Engineer: Which surface of the target, a LuxR family transcriptional regulator from Enterobacteriaceae, does this antibody Fv cover?

The target is: MKKTTCYVKTEIMEHDLTAHFWICPTLTASECCVFELLVKGYTVTQISERRSRSAKTVSIQKHQIYKKLGIRNDVTFWLDLSLSPYVKIKFEPAPVVS

The starting design is: VH: QVQLQESGPGLVKPSETLSLTCTVSGFSVSDYAWHWVRQAPGKGLEWLGVIGADLTTDYNTPFTSRLTISVDTSKNQFSLKLSSVTAADTAVYYCAREVDFYLDHWGQGTLVTVSS VL: EIVLTQSPDFQSVTPKEKVTITCRASQSVGNGVHWYQQKPDQSPKLLIKHASTLHSGIPSRFSGSGSGTDFTLTINSLEAEDAATYYCQQWKWSPLTFGQGTKLEIK

Analyst: It covers several strand residues, nearby loops and the end of a helix. The structures and binding effects discussed here are all inferred by computation, not measured. Numbering runs sequentially along each chain. Antibody residues are marked heavy or light, and all others are the target's.

Engineer: Light L96 only grazes K88. Is binding tighter or looser after light L96D?

Analyst: Tighter, by prediction, so this becomes the current lead. The aspartate forms a salt bridge with K88, probably giving the lysine a charge partner that leucine cannot supply.

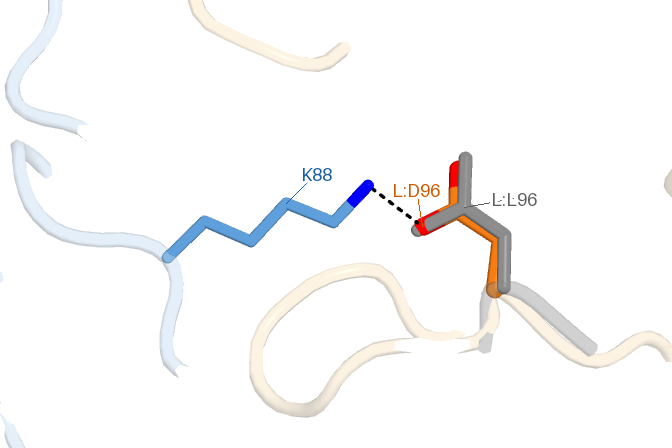
Light L96D beside target K88, with the old side chain gray, the new one orange and the target blue. Only one of the repeated predictions is pictured each time, with dashes for its possible hydrogen bonds; the text counts only contacts that most of the models share.

Engineer: Heavy D58, in CDR-H2, rests against W22 and forms a salt bridge with K90. Does heavy D58V make a stronger binder, a weaker one, or no change?

Analyst: A weaker predicted binder. Valine keeps the W22 contact but cannot pair with K90, which likely explains the loss.

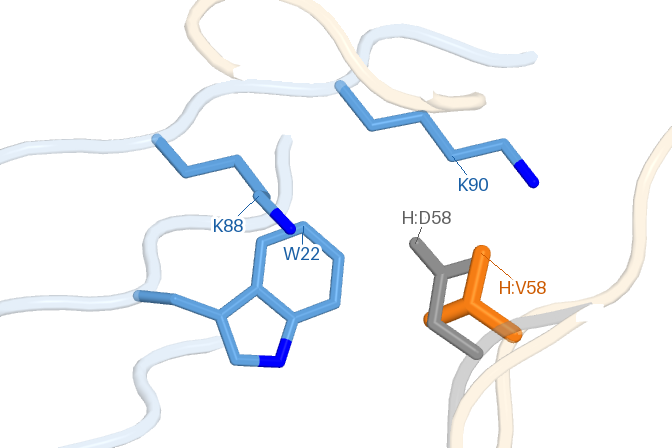
Heavy D58V with target W22, K88 and K90.

Engineer: Heavy T56 lies against Y7. Is heavy T56I favourable or unfavourable for binding?

Analyst: Favourable in the model, and it joins light L96D in the current lead. Isoleucine also meets Y7, and a nonpolar side chain may suit that ring better.

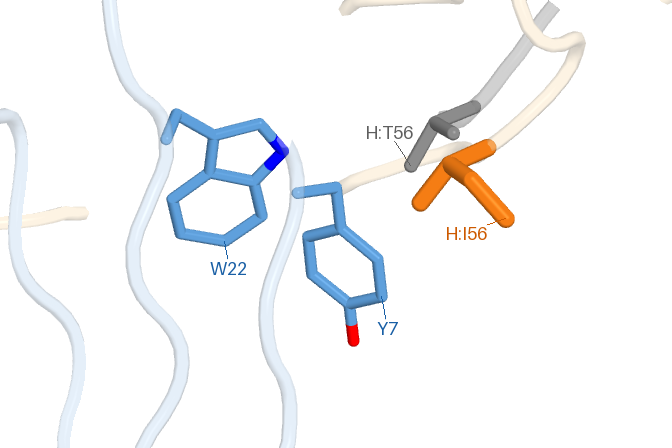
Heavy T56I with target Y7 and W22.

Engineer: Heavy D58 now pairs with both K88 and K90 while touching W22. Tighter or looser with heavy D58G?

Analyst: Much looser, as computed. Glycine makes no lasting target contact, so the cost plausibly comes from losing packing and charge together.

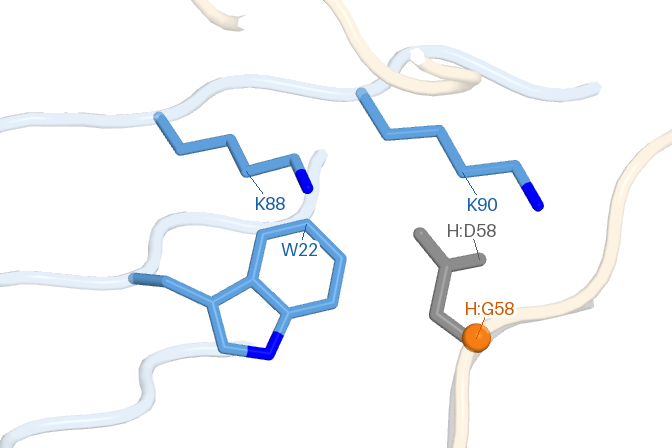
Heavy D58G with target W22, K88 and K90.

Engineer: Heavy F101, in CDR-H3, sits against W22, C24, Y86, V87 and K88. Where does heavy F101G fall: stronger, weaker or unchanged?

Analyst: Far weaker, by prediction. Glycine merely brushes C24. Light W91 gains contacts with Y86 and V87, but these apparently cannot replace the missing ring.

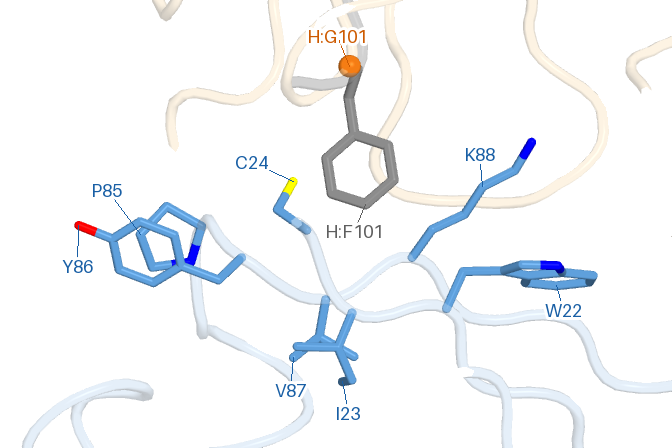
Heavy F101G with target W22, C24, Y86, V87 and K88.

Engineer: Light D96, in CDR-L3, pairs with K88. Does light D96E help or hurt binding?

Analyst: Neither; it looks neutral in the model, so aspartate stays. Glutamate keeps the salt bridge and also leans on K88, suggesting that charge matters more than length here.

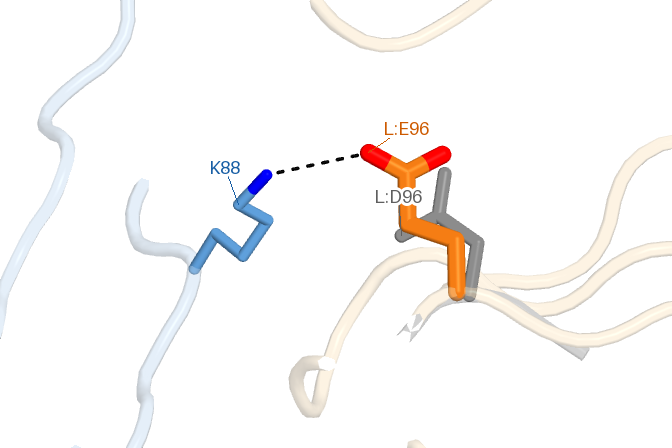
Light D96E with target K88.

Engineer: Light K92 hydrogen-bonds to the backbone of L81, S82, S84 and V87, lies against S82 and L83, and shares a backbone-to-backbone hydrogen bond with I89. Does light K92Q tighten or loosen binding?

Analyst: It is predicted to loosen it. Glutamine loses the L81 bond and the packing but keeps the other bonds, while heavy D31 gains a salt bridge with K2. Lysine's positive charge probably better suits the carbonyls at this helix end.

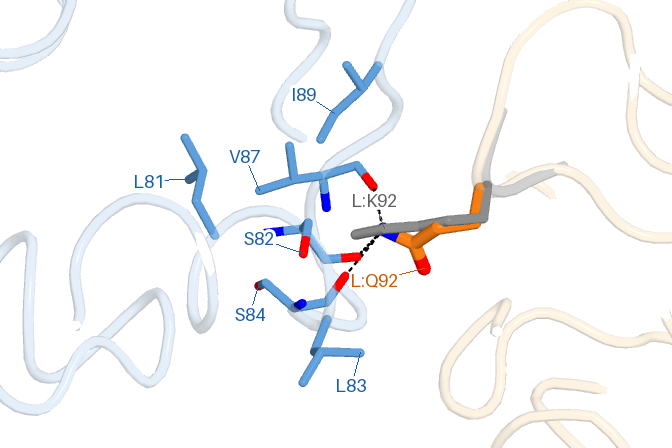
Light K92Q with target L81, S82, L83, S84, V87 and I89.

Engineer: Heavy F101M replaces the ring lying against W22, C24 and Y86 through K88. Stronger, weaker or the same?

Analyst: Weaker, as modelled. Methionine retains W22, C24 and K88 but loses Y86 and V87. A flexible chain seems to fill this site only partly.

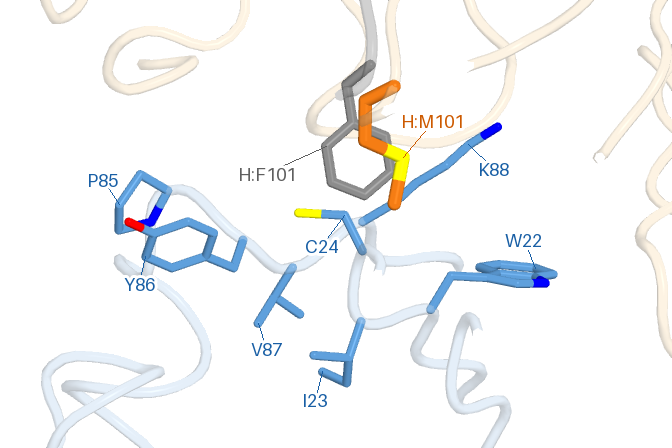
Heavy F101M with target W22, C24, Y86, V87 and K88.

Engineer: Heavy I56 contacts Y7. Is heavy I56V favourable or unfavourable?

Analyst: Neither, by prediction, and isoleucine stays. Valine still reaches Y7, so either branched nonpolar side chain appears sufficient.

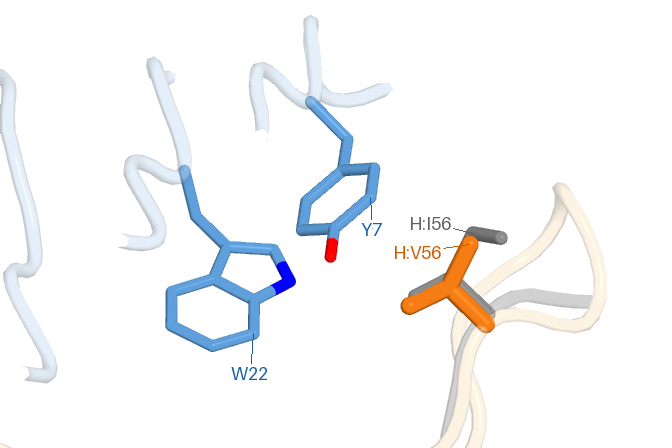
Heavy I56V with target Y7 and W22.

Engineer: Heavy D58 touches W22 and pairs with K88 and K90. Tighter or looser after heavy D58W?

Analyst: Much looser is the prediction. The model cannot place this variant reliably, so its contacts offer no explanation, though tryptophan may simply be too bulky.

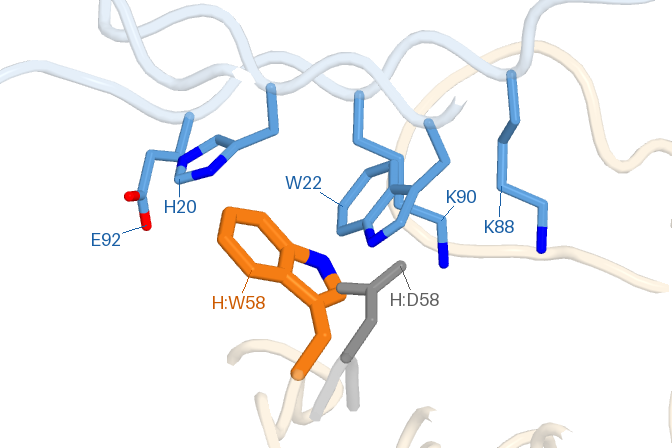
Heavy D58W with target H20, W22, K88, K90 and E92.

Engineer: Light W93 covers S82, I89 and F91. Would you class light W93N as stronger, weaker or unchanged?

Analyst: Weaker, as computed. Asparagine keeps only a faint contact with I89 and is probably too small and polar for this largely hydrophobic patch.

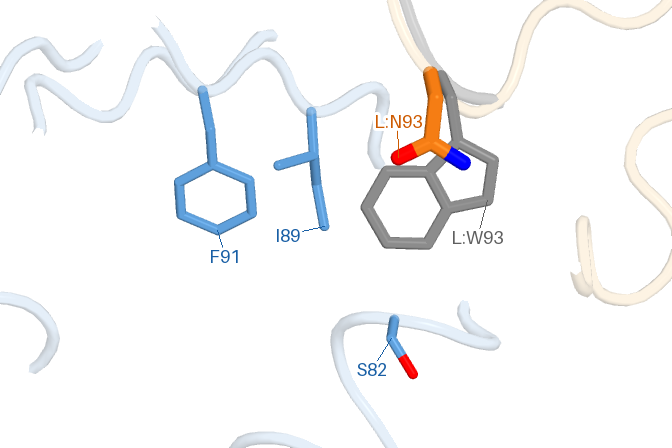
Light W93N with target S82, I89 and F91.

Engineer: Light N31, in CDR-L1, just brushes P85. Is light N31T good or bad for binding?

Analyst: It is favourable in the model, so the current lead takes on this mutation too. Threonine's contact with P85 is similarly slight, leaving the gain unexplained.

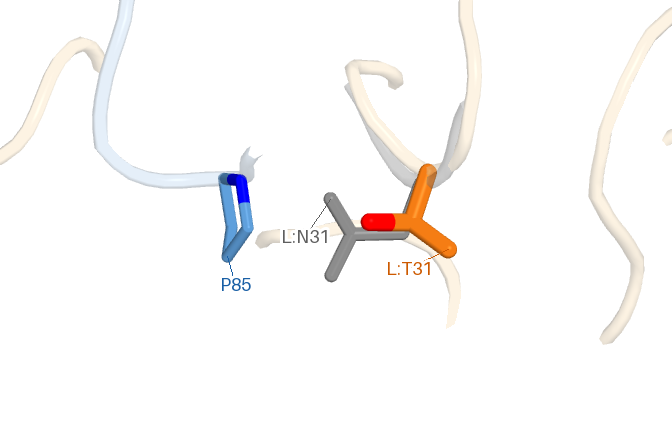
Light N31T with target P85.

Engineer: Light W93F swaps the ring that lies over S82, I89 and F91. Tighter or looser?

Analyst: Neither, really, by prediction, and tryptophan stays. Phenylalanine contacts only I89, which suggests that a ring seated firmly on that residue supplies most of what this position offers.

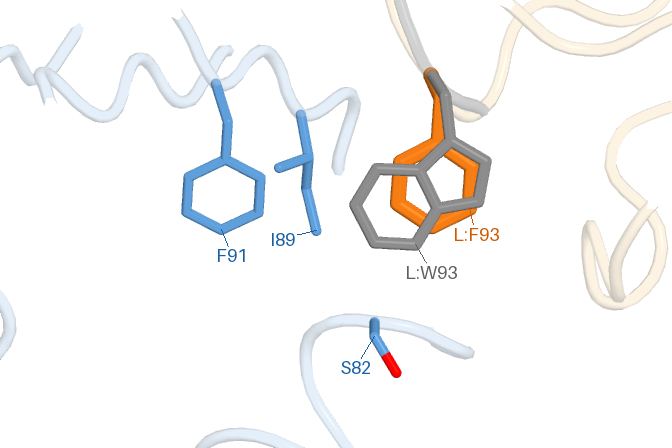
Light W93F with target S82, I89 and F91.

Engineer: In the current lead, heavy D58 touches W22 and pairs with K90 alone. Is heavy D58Y stronger, weaker or no different?

Analyst: Far weaker, by prediction. Tyrosine hydrogen-bonds to Y7 and meets Y7, H20 and W22, but the salt bridge is gone. The added contacts apparently cannot offset the lost charge and extra bulk.

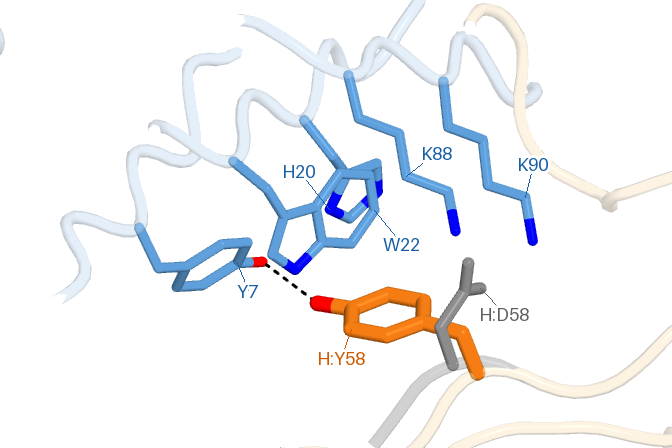
Heavy D58Y with target Y7, H20, W22, K88 and K90.

Engineer: Light W93 still meets S82, I89 and F91. Is light W93Y favourable or unfavourable?

Analyst: It looks neutral in the model, so the current lead is unchanged. Like phenylalanine, tyrosine rests on I89 alone, again suggesting that an aromatic ring there is enough.

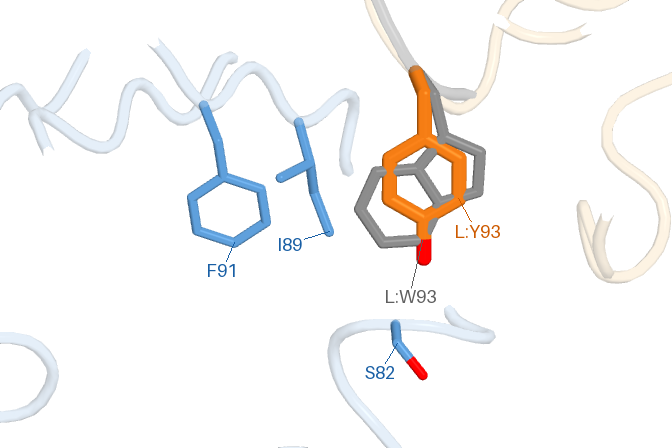
Light W93Y with target S82, I89 and F91.

Engineer: Light W91 leans on P85 and K88. Does light W91Y tighten or loosen the hold?

Analyst: The computed binding is about the same, and the mutation is not carried forward. Tyrosine loses K88 but stays against P85 and hydrogen-bonds to its backbone, while heavy D58 gains a salt bridge with K88. These changes may roughly cancel.

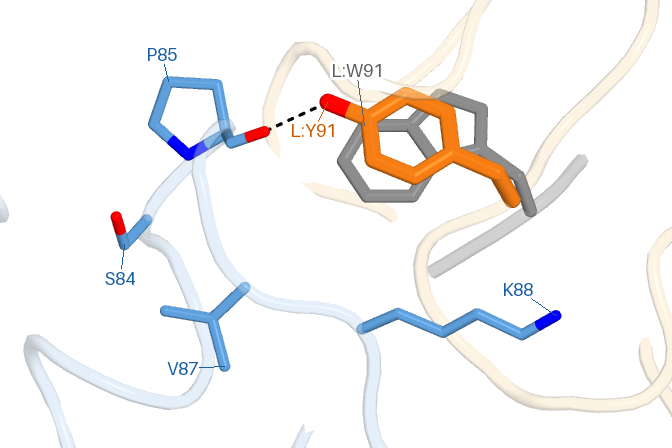
Light W91Y with target S84, P85, V87 and K88.

Engineer: Heavy D58S replaces the aspartate that touches W22 and pairs with K90. Stronger binder, weaker binder or no change?

Analyst: A weaker binder, as modelled. Serine keeps the W22 contact and hydrogen-bonds to K90, but a neutral hydroxyl seems a poor substitute for a charge partner.

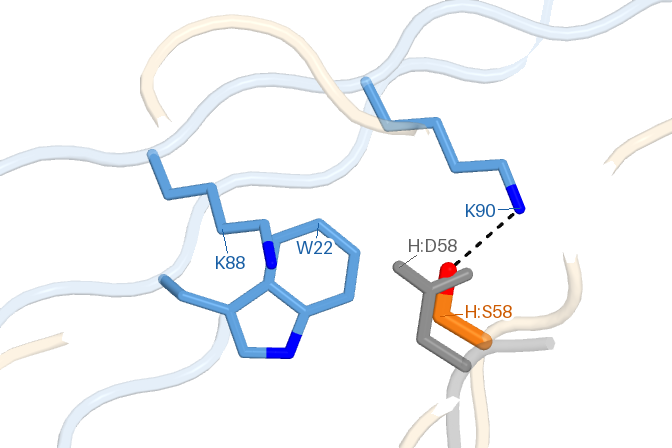
Heavy D58S with target W22, K88 and K90.

Engineer: Light S94 shares a backbone hydrogen bond with I89 and sits against K90. Does light S94F help or hurt?

Analyst: It is predicted to be strongly unfavourable. Phenylalanine keeps both contacts and adds one with K88, so the contacts do not explain the drop. The large ring might crowd the lysines or strain the loop.

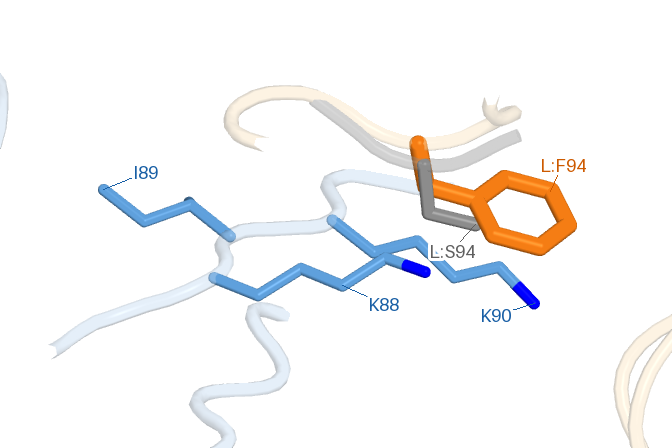
Light S94F with target K88, I89 and K90.

Engineer: Which variant ranks best overall?

Analyst: The one carrying heavy T56I and light N31T/L96D. It is predicted to bind far better than the starting design, with moderate confidence in the modelled interface.

Its sequence is: VH: QVQLQESGPGLVKPSETLSLTCTVSGFSVSDYAWHWVRQAPGKGLEWLGVIGADLITDYNTPFTSRLTISVDTSKNQFSLKLSSVTAADTAVYYCAREVDFYLDHWGQGTLVTVSS VL: EIVLTQSPDFQSVTPKEKVTITCRASQSVGTGVHWYQQKPDQSPKLLIKHASTLHSGIPSRFSGSGSGTDFTLTINSLEAEDAATYYCQQWKWSPDTFGQGTKLEIK

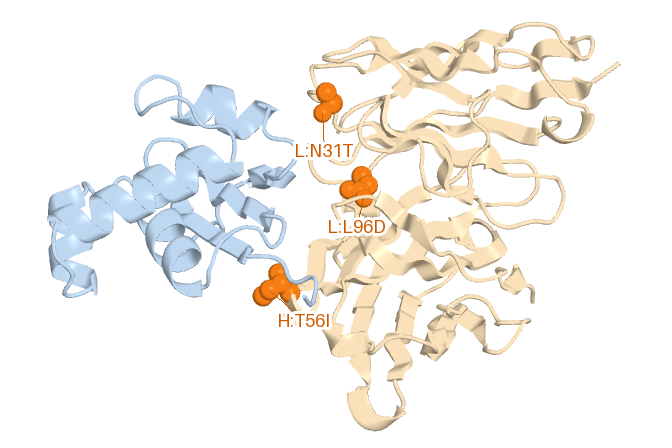
The whole complex, with the target pale blue, the binder pale orange and the side chains that differ from the start as orange spheres.

Engineer: What does this target want from a binder?

Analyst: The predictions favour acidic partners for its two strand lysines: aspartate or glutamate at light 96 for K88, and aspartate at heavy 58 for K90. Every replacement tried at heavy 58 fares worse, especially glycine and the large aromatics. They also favour lysine at light 92 against the backbone at the helix end, with light 92 and 94 both making backbone hydrogen bonds to I89.

Around these polar contacts, the model prefers phenylalanine at heavy 101, an aromatic ring at light 93 over I89, and isoleucine or valine at heavy 56 against Y7. Tryptophan and tyrosine serve about equally at light 91, and threonine beats asparagine at light 31 for no evident reason. The changes to avoid, by prediction, are removing those charges, giving up the rings at heavy 101 or light 93, and putting a bulky ring in place of light S94.